The target is a bacterial DUF3892 domain-containing protein.

Target sequence: MPDVQVTCINKLNRNSSHEGITHLGGAKWKWTRTEVIQSIEAKTNTFYTYVNGRRADVRVVQGANGKYLRTYADNVPNDNLLALPECP

Starting minibinder sequence: SLERELREIFRILEKSGSMEEAKKALAERFPIYEDPAFRSALLGFQSGAISREEFRRRLRAALRRVRSQ

In silico complex, binder last:
């Protein structure tokens, strides 16, 4: 199961929260939020961030307005995805 | 043949200038594109998580699996 580093995101708006993240990506790839969620739930890929020397894993979170993605380290959520630059 | 299809998929990936071009070309021409194992392996390759040779092995296995069904 390929373990994929996420290095960029796209958001609906500059100030969007995690629920506004529309894409996750890297240098040569970009998947929609839906594609990433489907892969995580089907257990076909895992995704992580590496920020300030610390790994955090991407998880699916059930929000009031639907599923979204957020990173966790030691079962504690963090804002690593929001800290990433915009994908091209 | 399986090997011909494998070569054509690599050709498409190498010629495409963007993720969207590659996705469109593969999805329209190769039913294997909808296979979860293939999509996972392709992402692994494009992200650098797996090597070209590992991707080739996984693609070949997926093609064999689909053809045997």
């Amino acid at each position: 199961m390929p373990d994929v580093q996420v290095t960029c995101i796209n958001k609906l708006n500059r100030n969007s929260s995690h629920e506004g993240i529309t894409h996750l990506g890297g240098a040569k790839w970009k998947w929609t939020r839906t594609e990433v969620i489907q892969s995580i739930e089907a257990k076909t890929n895992t995704f992580y961030t590496y920020v300030n020397g610390r790994r955090a894993d991407v998880r699916v979170v059930q929000g009031a307005n639907g599923k979204y993605l957020r990173t966790y380290a030691d079962n504690v959520p963090n804002d690593n995805l929001l800290a990433l630059p915009e994908c091209p | 043949s399986l090997e011909r299809e494998l070569r054509e998929i690599f050709r498409i990936l190498e010629k495409s200038g963007s993720m969207e071009e590659a996705k469109k070309a593969l999805a329209e021409r190769f039913p294997i594109y909808e296979d979860p194992a293939f999509r996972s392996a392709l992402l692994g390759f494009q992200s650098g998580a797996i090597s070209r040779e590992e991707f080739r092995r996984r693609l070949r296995a997926a093609l064999r699996r689909v053809r045997s069904q």

All structures and mutation effects described here come from computation, and none has been measured experimentally.

The first variant, S40A, is predicted to stabilize the complex strongly. In binder helix 3, Ser40 hydrogen-bonds to target Thr44 and Asn45. Alanine gives up the side-chain bonds but keeps the Thr44 contact and a backbone bond to Asn45. Elsewhere, binder Met19 gains a backbone bond to target Lys28 and contact with Trp31, while binder Arg39 loses its salt bridge to target Glu35. A smaller residue may let the helix seat better. This variant becomes the parent sequence.

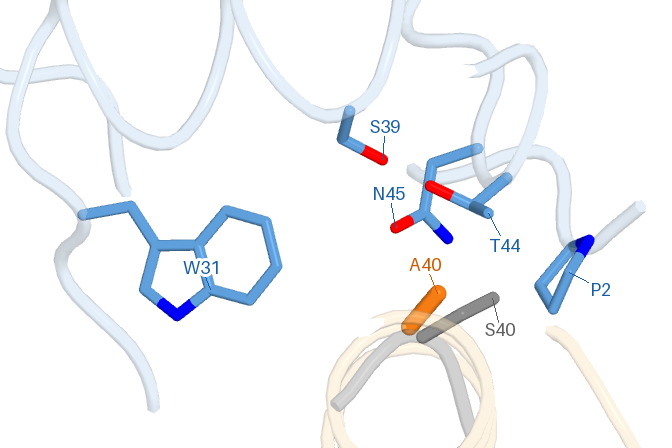
S40A is shown near target Thr44 and Asn45, with the old side chain gray, the new one orange and target residues blue. Each close-up shows one of several predicted models, with close polar atoms joined by dashes; the discussion ignores those that don't recur across predictions.

Together, E34K, A40G and Q46K are predicted to stabilize the complex. Binder Gly40 loses contact with target Thr44 but retains the backbone bond to Asn45. Binder loop position 34 has no lasting target contact before or after, and position 46 still only grazes target Lys28. The contacts do not explain the gain, and all three mutations enter the parent sequence.

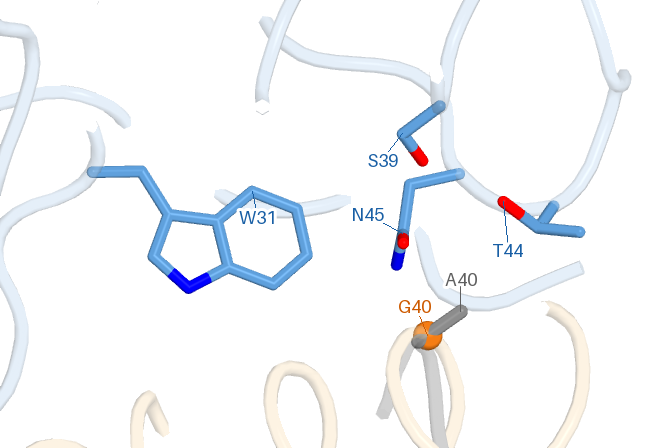
A40G is shown with target Trp31, Ser39, Thr44 and Asn45.

S18L is predicted to destabilize the complex strongly. Serine and leucine in this binder loop both lie against target Lys28, and the variant even adds a salt bridge from binder Lys23 to target Glu35, so the contacts give no clear cause. A bulky hydrophobic residue may suit the approach to helix 2 poorly. Ser18 stays.

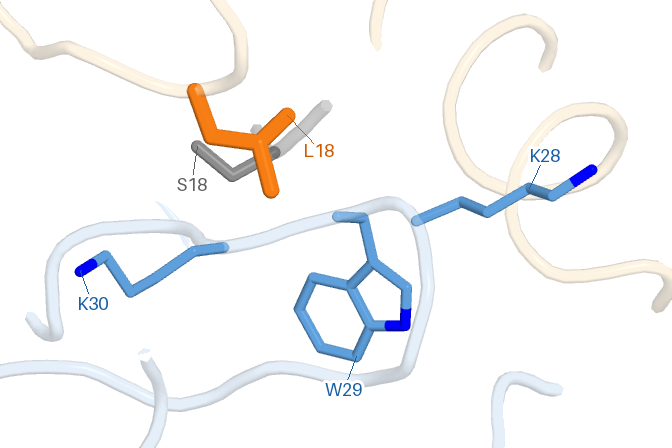
S18L is shown near target Lys28, Trp29 and Lys30, with the old binder superimposed on the new pose.

For G17A, K46E and A49K combined, the prediction is a large destabilization. In the parent sequence, binder Gly17 and Lys46 skim target Lys28, and binder Ala49 rests on target Val4. The variant cannot be placed reliably on the target, leaving no new contacts to interpret, and it is dropped.

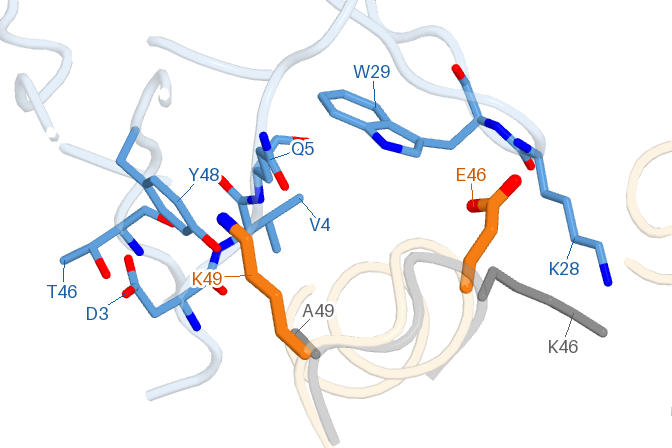
A49K and K46E are overlaid on the earlier design's pose, near target Asp3, Val4, Lys28 and Tyr48.

M19G greatly destabilizes the predicted complex. In binder helix 2, Met19 lies against target Trp29 and Trp31 and shares a backbone hydrogen bond with Lys28. Glycine keeps none of these, and neighbouring binder Ser18 also leaves target Lys28. The side chain probably both covers the tryptophans and holds the backbone in bonding position. The parent sequence is unchanged.

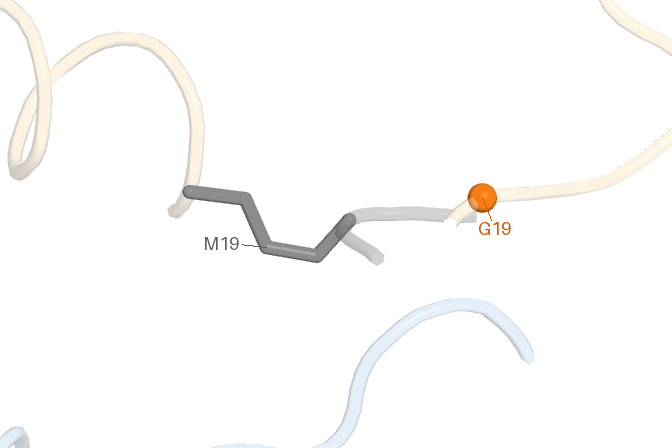
M19G is shown with the old binder superimposed on the new pose and no target residue near enough to draw.

A49M is also predicted to be strongly destabilizing. This binder loop residue trades contact with hydrophobic target Val4 for contact with charged Asp3. The space beside the valine may fit a methyl group but not a longer chain, and Ala49 is retained.

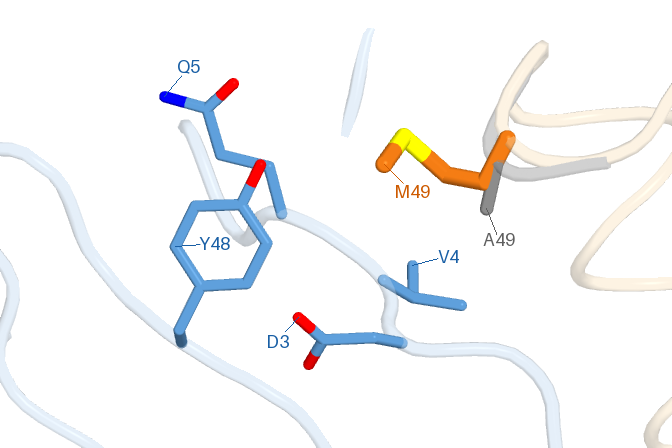
A49M is shown with target Asp3, Val4, Gln5 and Tyr48.

The variant carrying M19Y, P36L and K46F is predicted to stabilize the complex. Binder Tyr19 preserves the backbone bond to target Lys28 and offers an aromatic ring to Trp29 and Trp31. In binder helix 3, two marginal contacts give way to firmer ones: Leu36 meets target Gln38, and Phe46 lies against target Lys28. Binder Ser47 also gains contact with target Val4. Broader nonpolar packing may explain the gain, though no single mutation can be credited. All three join the parent sequence.

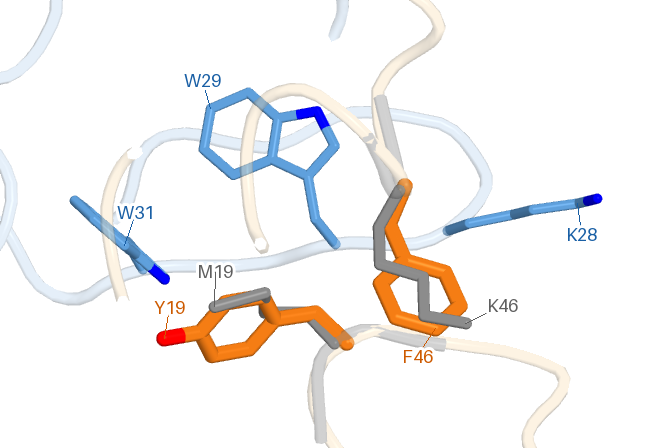
M19Y and K46F are shown with target Lys28, Trp29 and Trp31.

L36F, L43K and F46M together are predicted to destabilize the complex severely. No dependable binding arrangement emerges, and the variant is discarded. In the parent sequence, binder Leu43 sits among target Val4, Trp29, Trp31 and Phe47. Burying a charge in that hydrophobic cluster is a likely cause, although the other mutations may contribute.

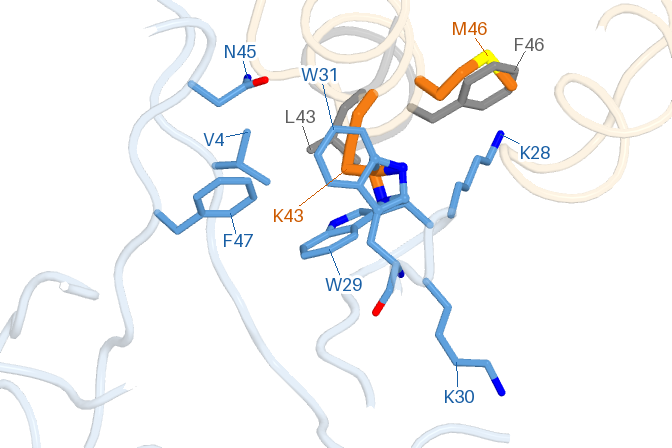
L43K and F46M are shown with target Val4, Lys28, Trp29, Trp31 and Phe47.

With S18D, A37M and G44A, predicted stability is essentially unchanged. Binder Asp18 keeps serine's contact with target Lys28, while binder Met37 and Ala44 make fuller contact with target Thr44 and Pro2, respectively. The added packing brings no net benefit, so the parent sequence stands.

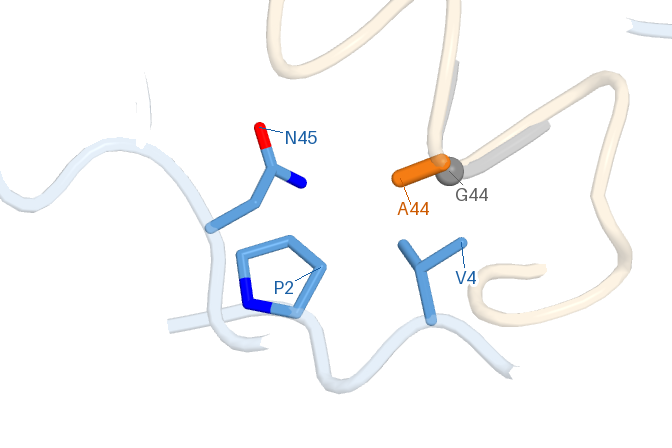
G44A is shown with target Pro2, Val4 and Asn45.

Combining L36F, A37M and A49K is predicted to destabilize the complex. Binder Phe36 loses leucine's contact with target Gln38, and binder Met37 meets target Thr44. Binder Lys49 leaves target Val4 for Asp3 and Tyr48, hydrogen-bonding to the latter, while binder Glu20 gains a bond to the backbone of target Lys30. The new bonds apparently do not make up for the lost packing, and none of the mutations is kept.

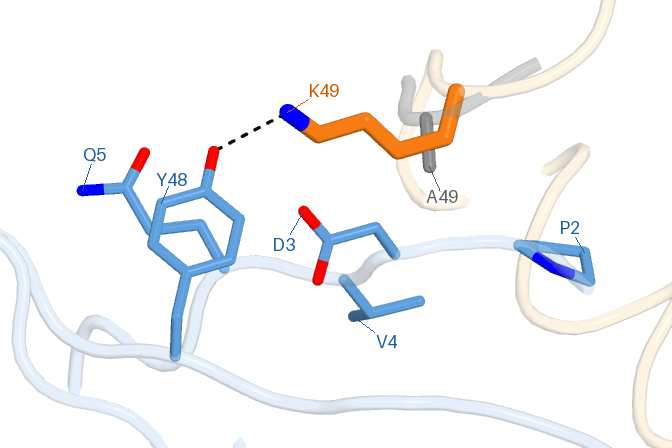
A49K is shown with target Asp3, Val4 and Tyr48.

L36R is predicted to be about neutral. The binder side chain moves from target Gln38 to Ala42 and Thr44, suggesting that this position can exchange one contact for another and tolerate a charge. Leu36 remains in the parent sequence.

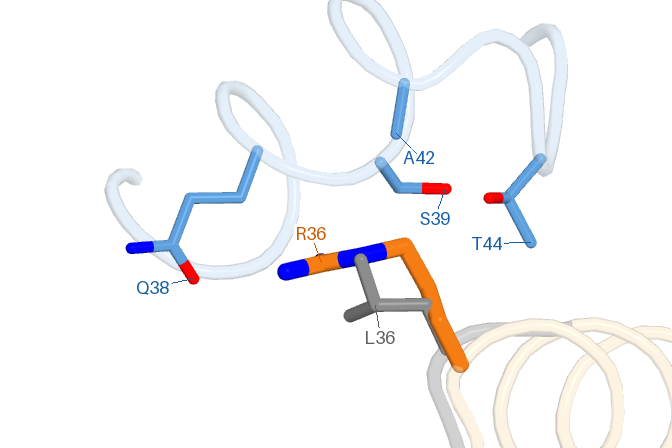
L36R is shown with target Gln38, Ser39, Ala42 and Thr44.

F46R destabilizes the modelled complex. Binder Phe46 rests against target Lys28, whereas arginine hardly reaches it. A ring can cover the hydrocarbon stem of a lysine, while another positive charge may be repelled by its tip. Phe46 is kept.

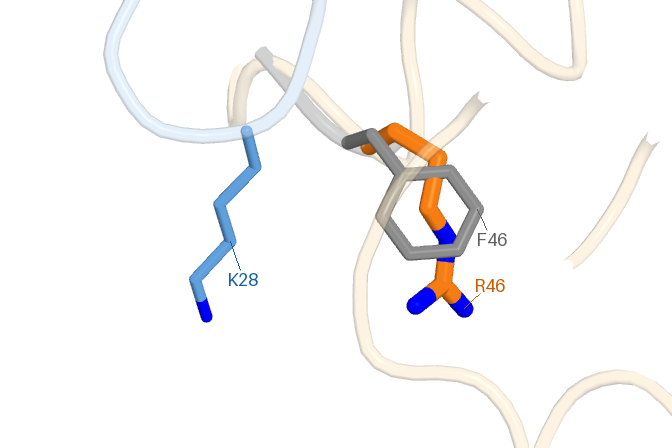
F46R is shown beside target Lys28.

G17A leaves predicted stability about where it was. Both residues in this binder loop only brush target Lys28, and the mutation is not adopted. Its neutrality here suggests that K46E, A49K or both drove the loss in the earlier variant containing G17A, although the parent sequence has since changed.

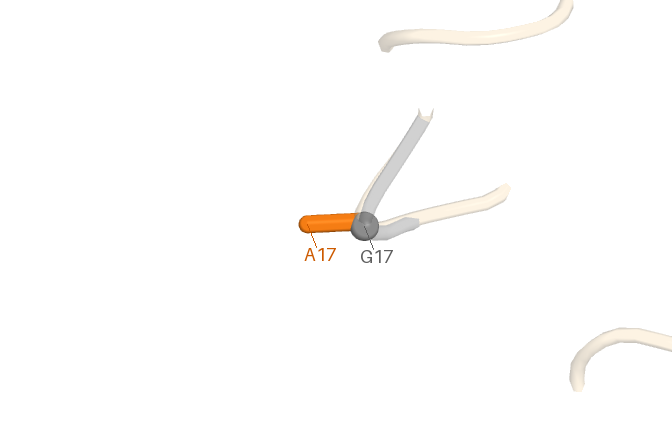
G17A is shown with no target residue close enough to draw.

A large destabilization is predicted for Y19V, R39Y and G40S together. Binder Val19 holds on to target Lys28 and Trp29 but loses Trp31, and binder position 39 stays peripheral. Binder Ser40 regains its side-chain hydrogen bonds to target Thr44 and Asn45. Since removing that serine helped earlier, its return may share the blame with the reduced tryptophan coverage. The variant is set aside.

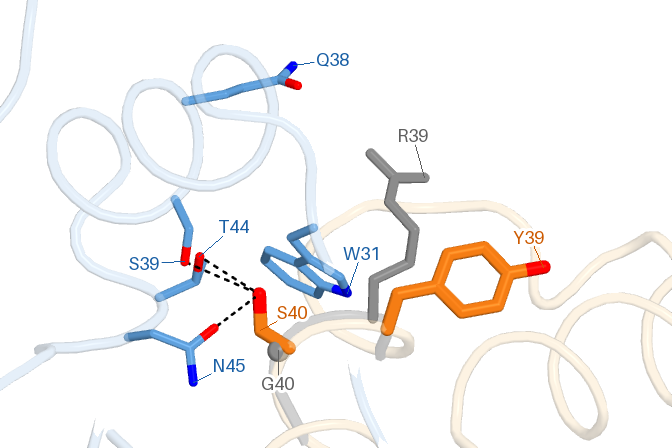
G40S and R39Y are shown with target Trp31, Gln38, Thr44 and Asn45.

L43F is predicted to destabilize the complex markedly. Binder Phe43 retains all of leucine's hydrophobic partners and adds target Asn45. However, binder Tyr19 loses target Trp29 and its backbone bond to Lys28, binder Ser18 loses its contact, and binder Glu20 approaches the like-charged target Glu35. The larger ring seems to push the start of helix 2 out of place. Leu43 stays.

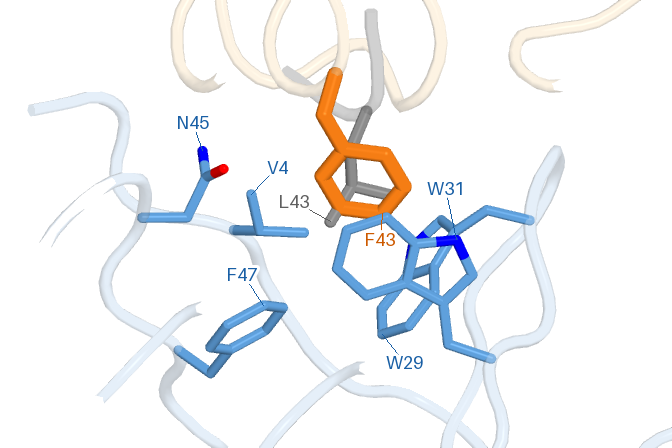
L43F is shown among target Val4, Trp29, Trp31, Asn45 and Phe47.

The variant with G44L, F46Y and A49L is predicted to be strongly destabilizing, and its position on the target is too uncertain to interpret. In the parent sequence, binder Gly44 lies near target Pro2 and Val4, and binder Ala49 touches that valine. Leucines could crowd this patch, but their effect cannot be separated from that of F46Y. Nothing is carried forward.

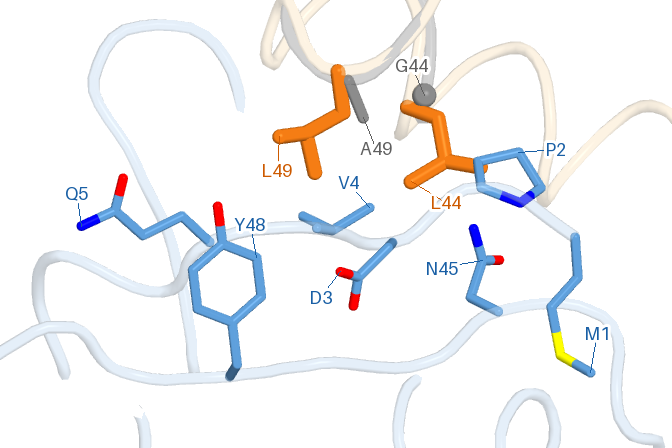
A49L and G44L are overlaid on the earlier design's pose, near target Pro2, Asp3, Val4 and Asn45.

R65K makes no appreciable difference to predicted stability. Neither residue at this site in binder helix 4 has a persistent target contact, and the charge is conserved. The parent sequence keeps Arg65.

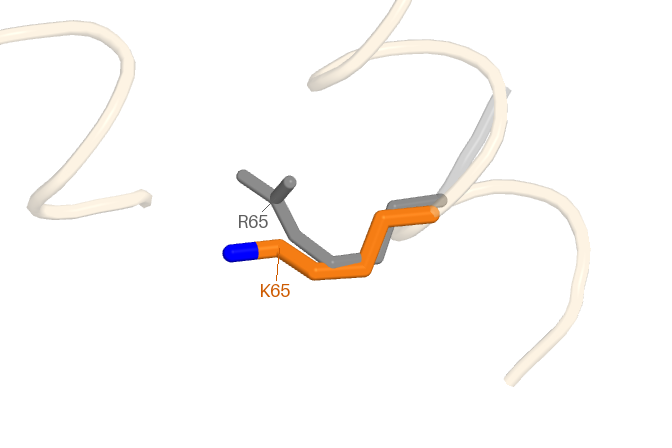
R65K is shown with no target residue within drawing range.

A37I, A41E and F46L jointly cause a large predicted destabilization. Binder Ile37 loses alanine's faint contact with target Thr44, binder position 41 stays at the fringe of target Pro2, and binder Leu46 scarcely reaches target Lys28. Binder Ser18, Leu36 and Arg58 also lose their contacts, suggesting a general loosening that cannot be assigned to one mutation. The variant is dropped.

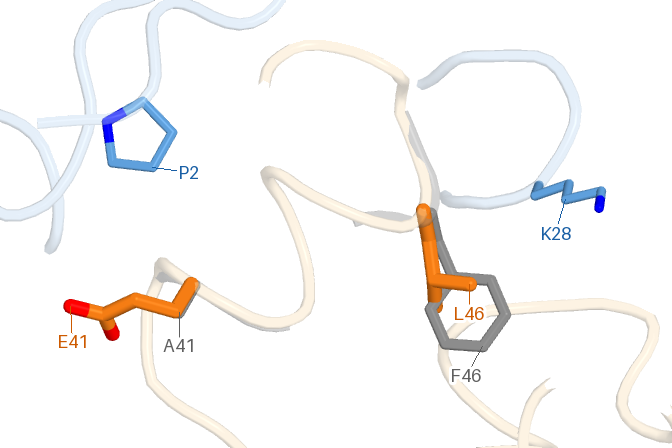
F46L and A41E are shown with target Pro2 and Lys28.

A37Y is predicted neither to stabilize nor to destabilize the complex noticeably. Binder Tyr37 lies against target Thr44, which alanine only skims, but extra contact at this edge appears to add little. Ala37 is retained.

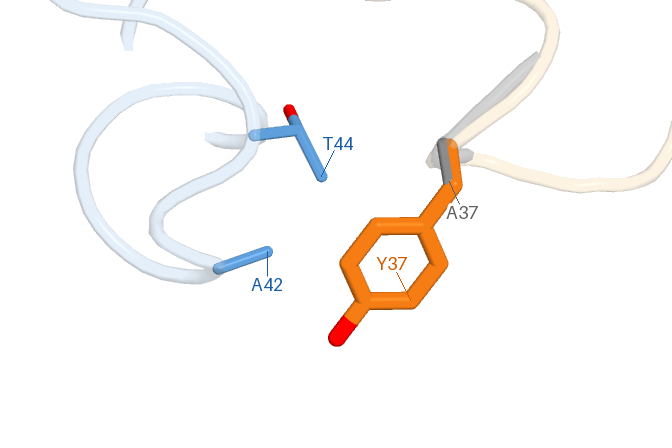
A37Y is shown with target Ala42 and Thr44.

The best design overall is the last parent sequence, which differs from the start by M19Y, E34K, P36L, S40G and Q46F. Its interface is modelled with confidence, and its complex is predicted to be far more stable than the starting one.

Final sequence: SLERELREIFRILEKSGSYEEAKKALAERFPIYKDLAFRGALLGFFSGAISREEFRRRLRAALRRVRSQ

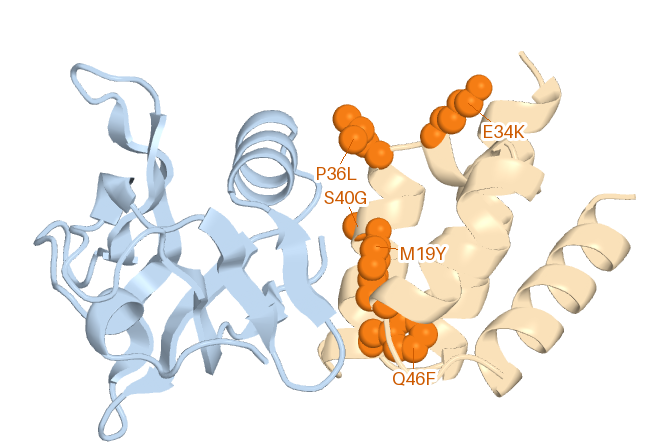
The whole final complex is shown with the target pale blue, the binder pale orange and side chains that differ from the start as orange spheres.

The predictions favor a binder that covers the hydrophobic patch formed by target Val4, Trp29, Trp31 and Phe47 without overfilling it. Leucine suits binder position 43 at its centre. Binder position 19 favors a large side chain, such as tyrosine or methionine, that spans both tryptophans while its backbone bonds to target Lys28. Binder Phe46 and a small polar residue at position 18 also contact that lysine. Small residues are preferred at binder position 40, where glycine or alanine bonds through its backbone to target Asn45, and at position 49, where alanine meets target Val4. Around this core, binder Leu36 contacts target Gln38, binder Ser47 meets target Val4 and Trp29, and binder Ile50 and Arg58 rest on target Pro2.

On the binder, the predictions disfavor glycine at 19, leucine at 18, serine at 40, phenylalanine and probably lysine at 43, arginine at 46, and long side chains at 49. Extra hydrogen bonds or edge contacts are not in themselves expected to stabilize the complex, particularly when they come at the expense of packing on the target's hydrophobic patch.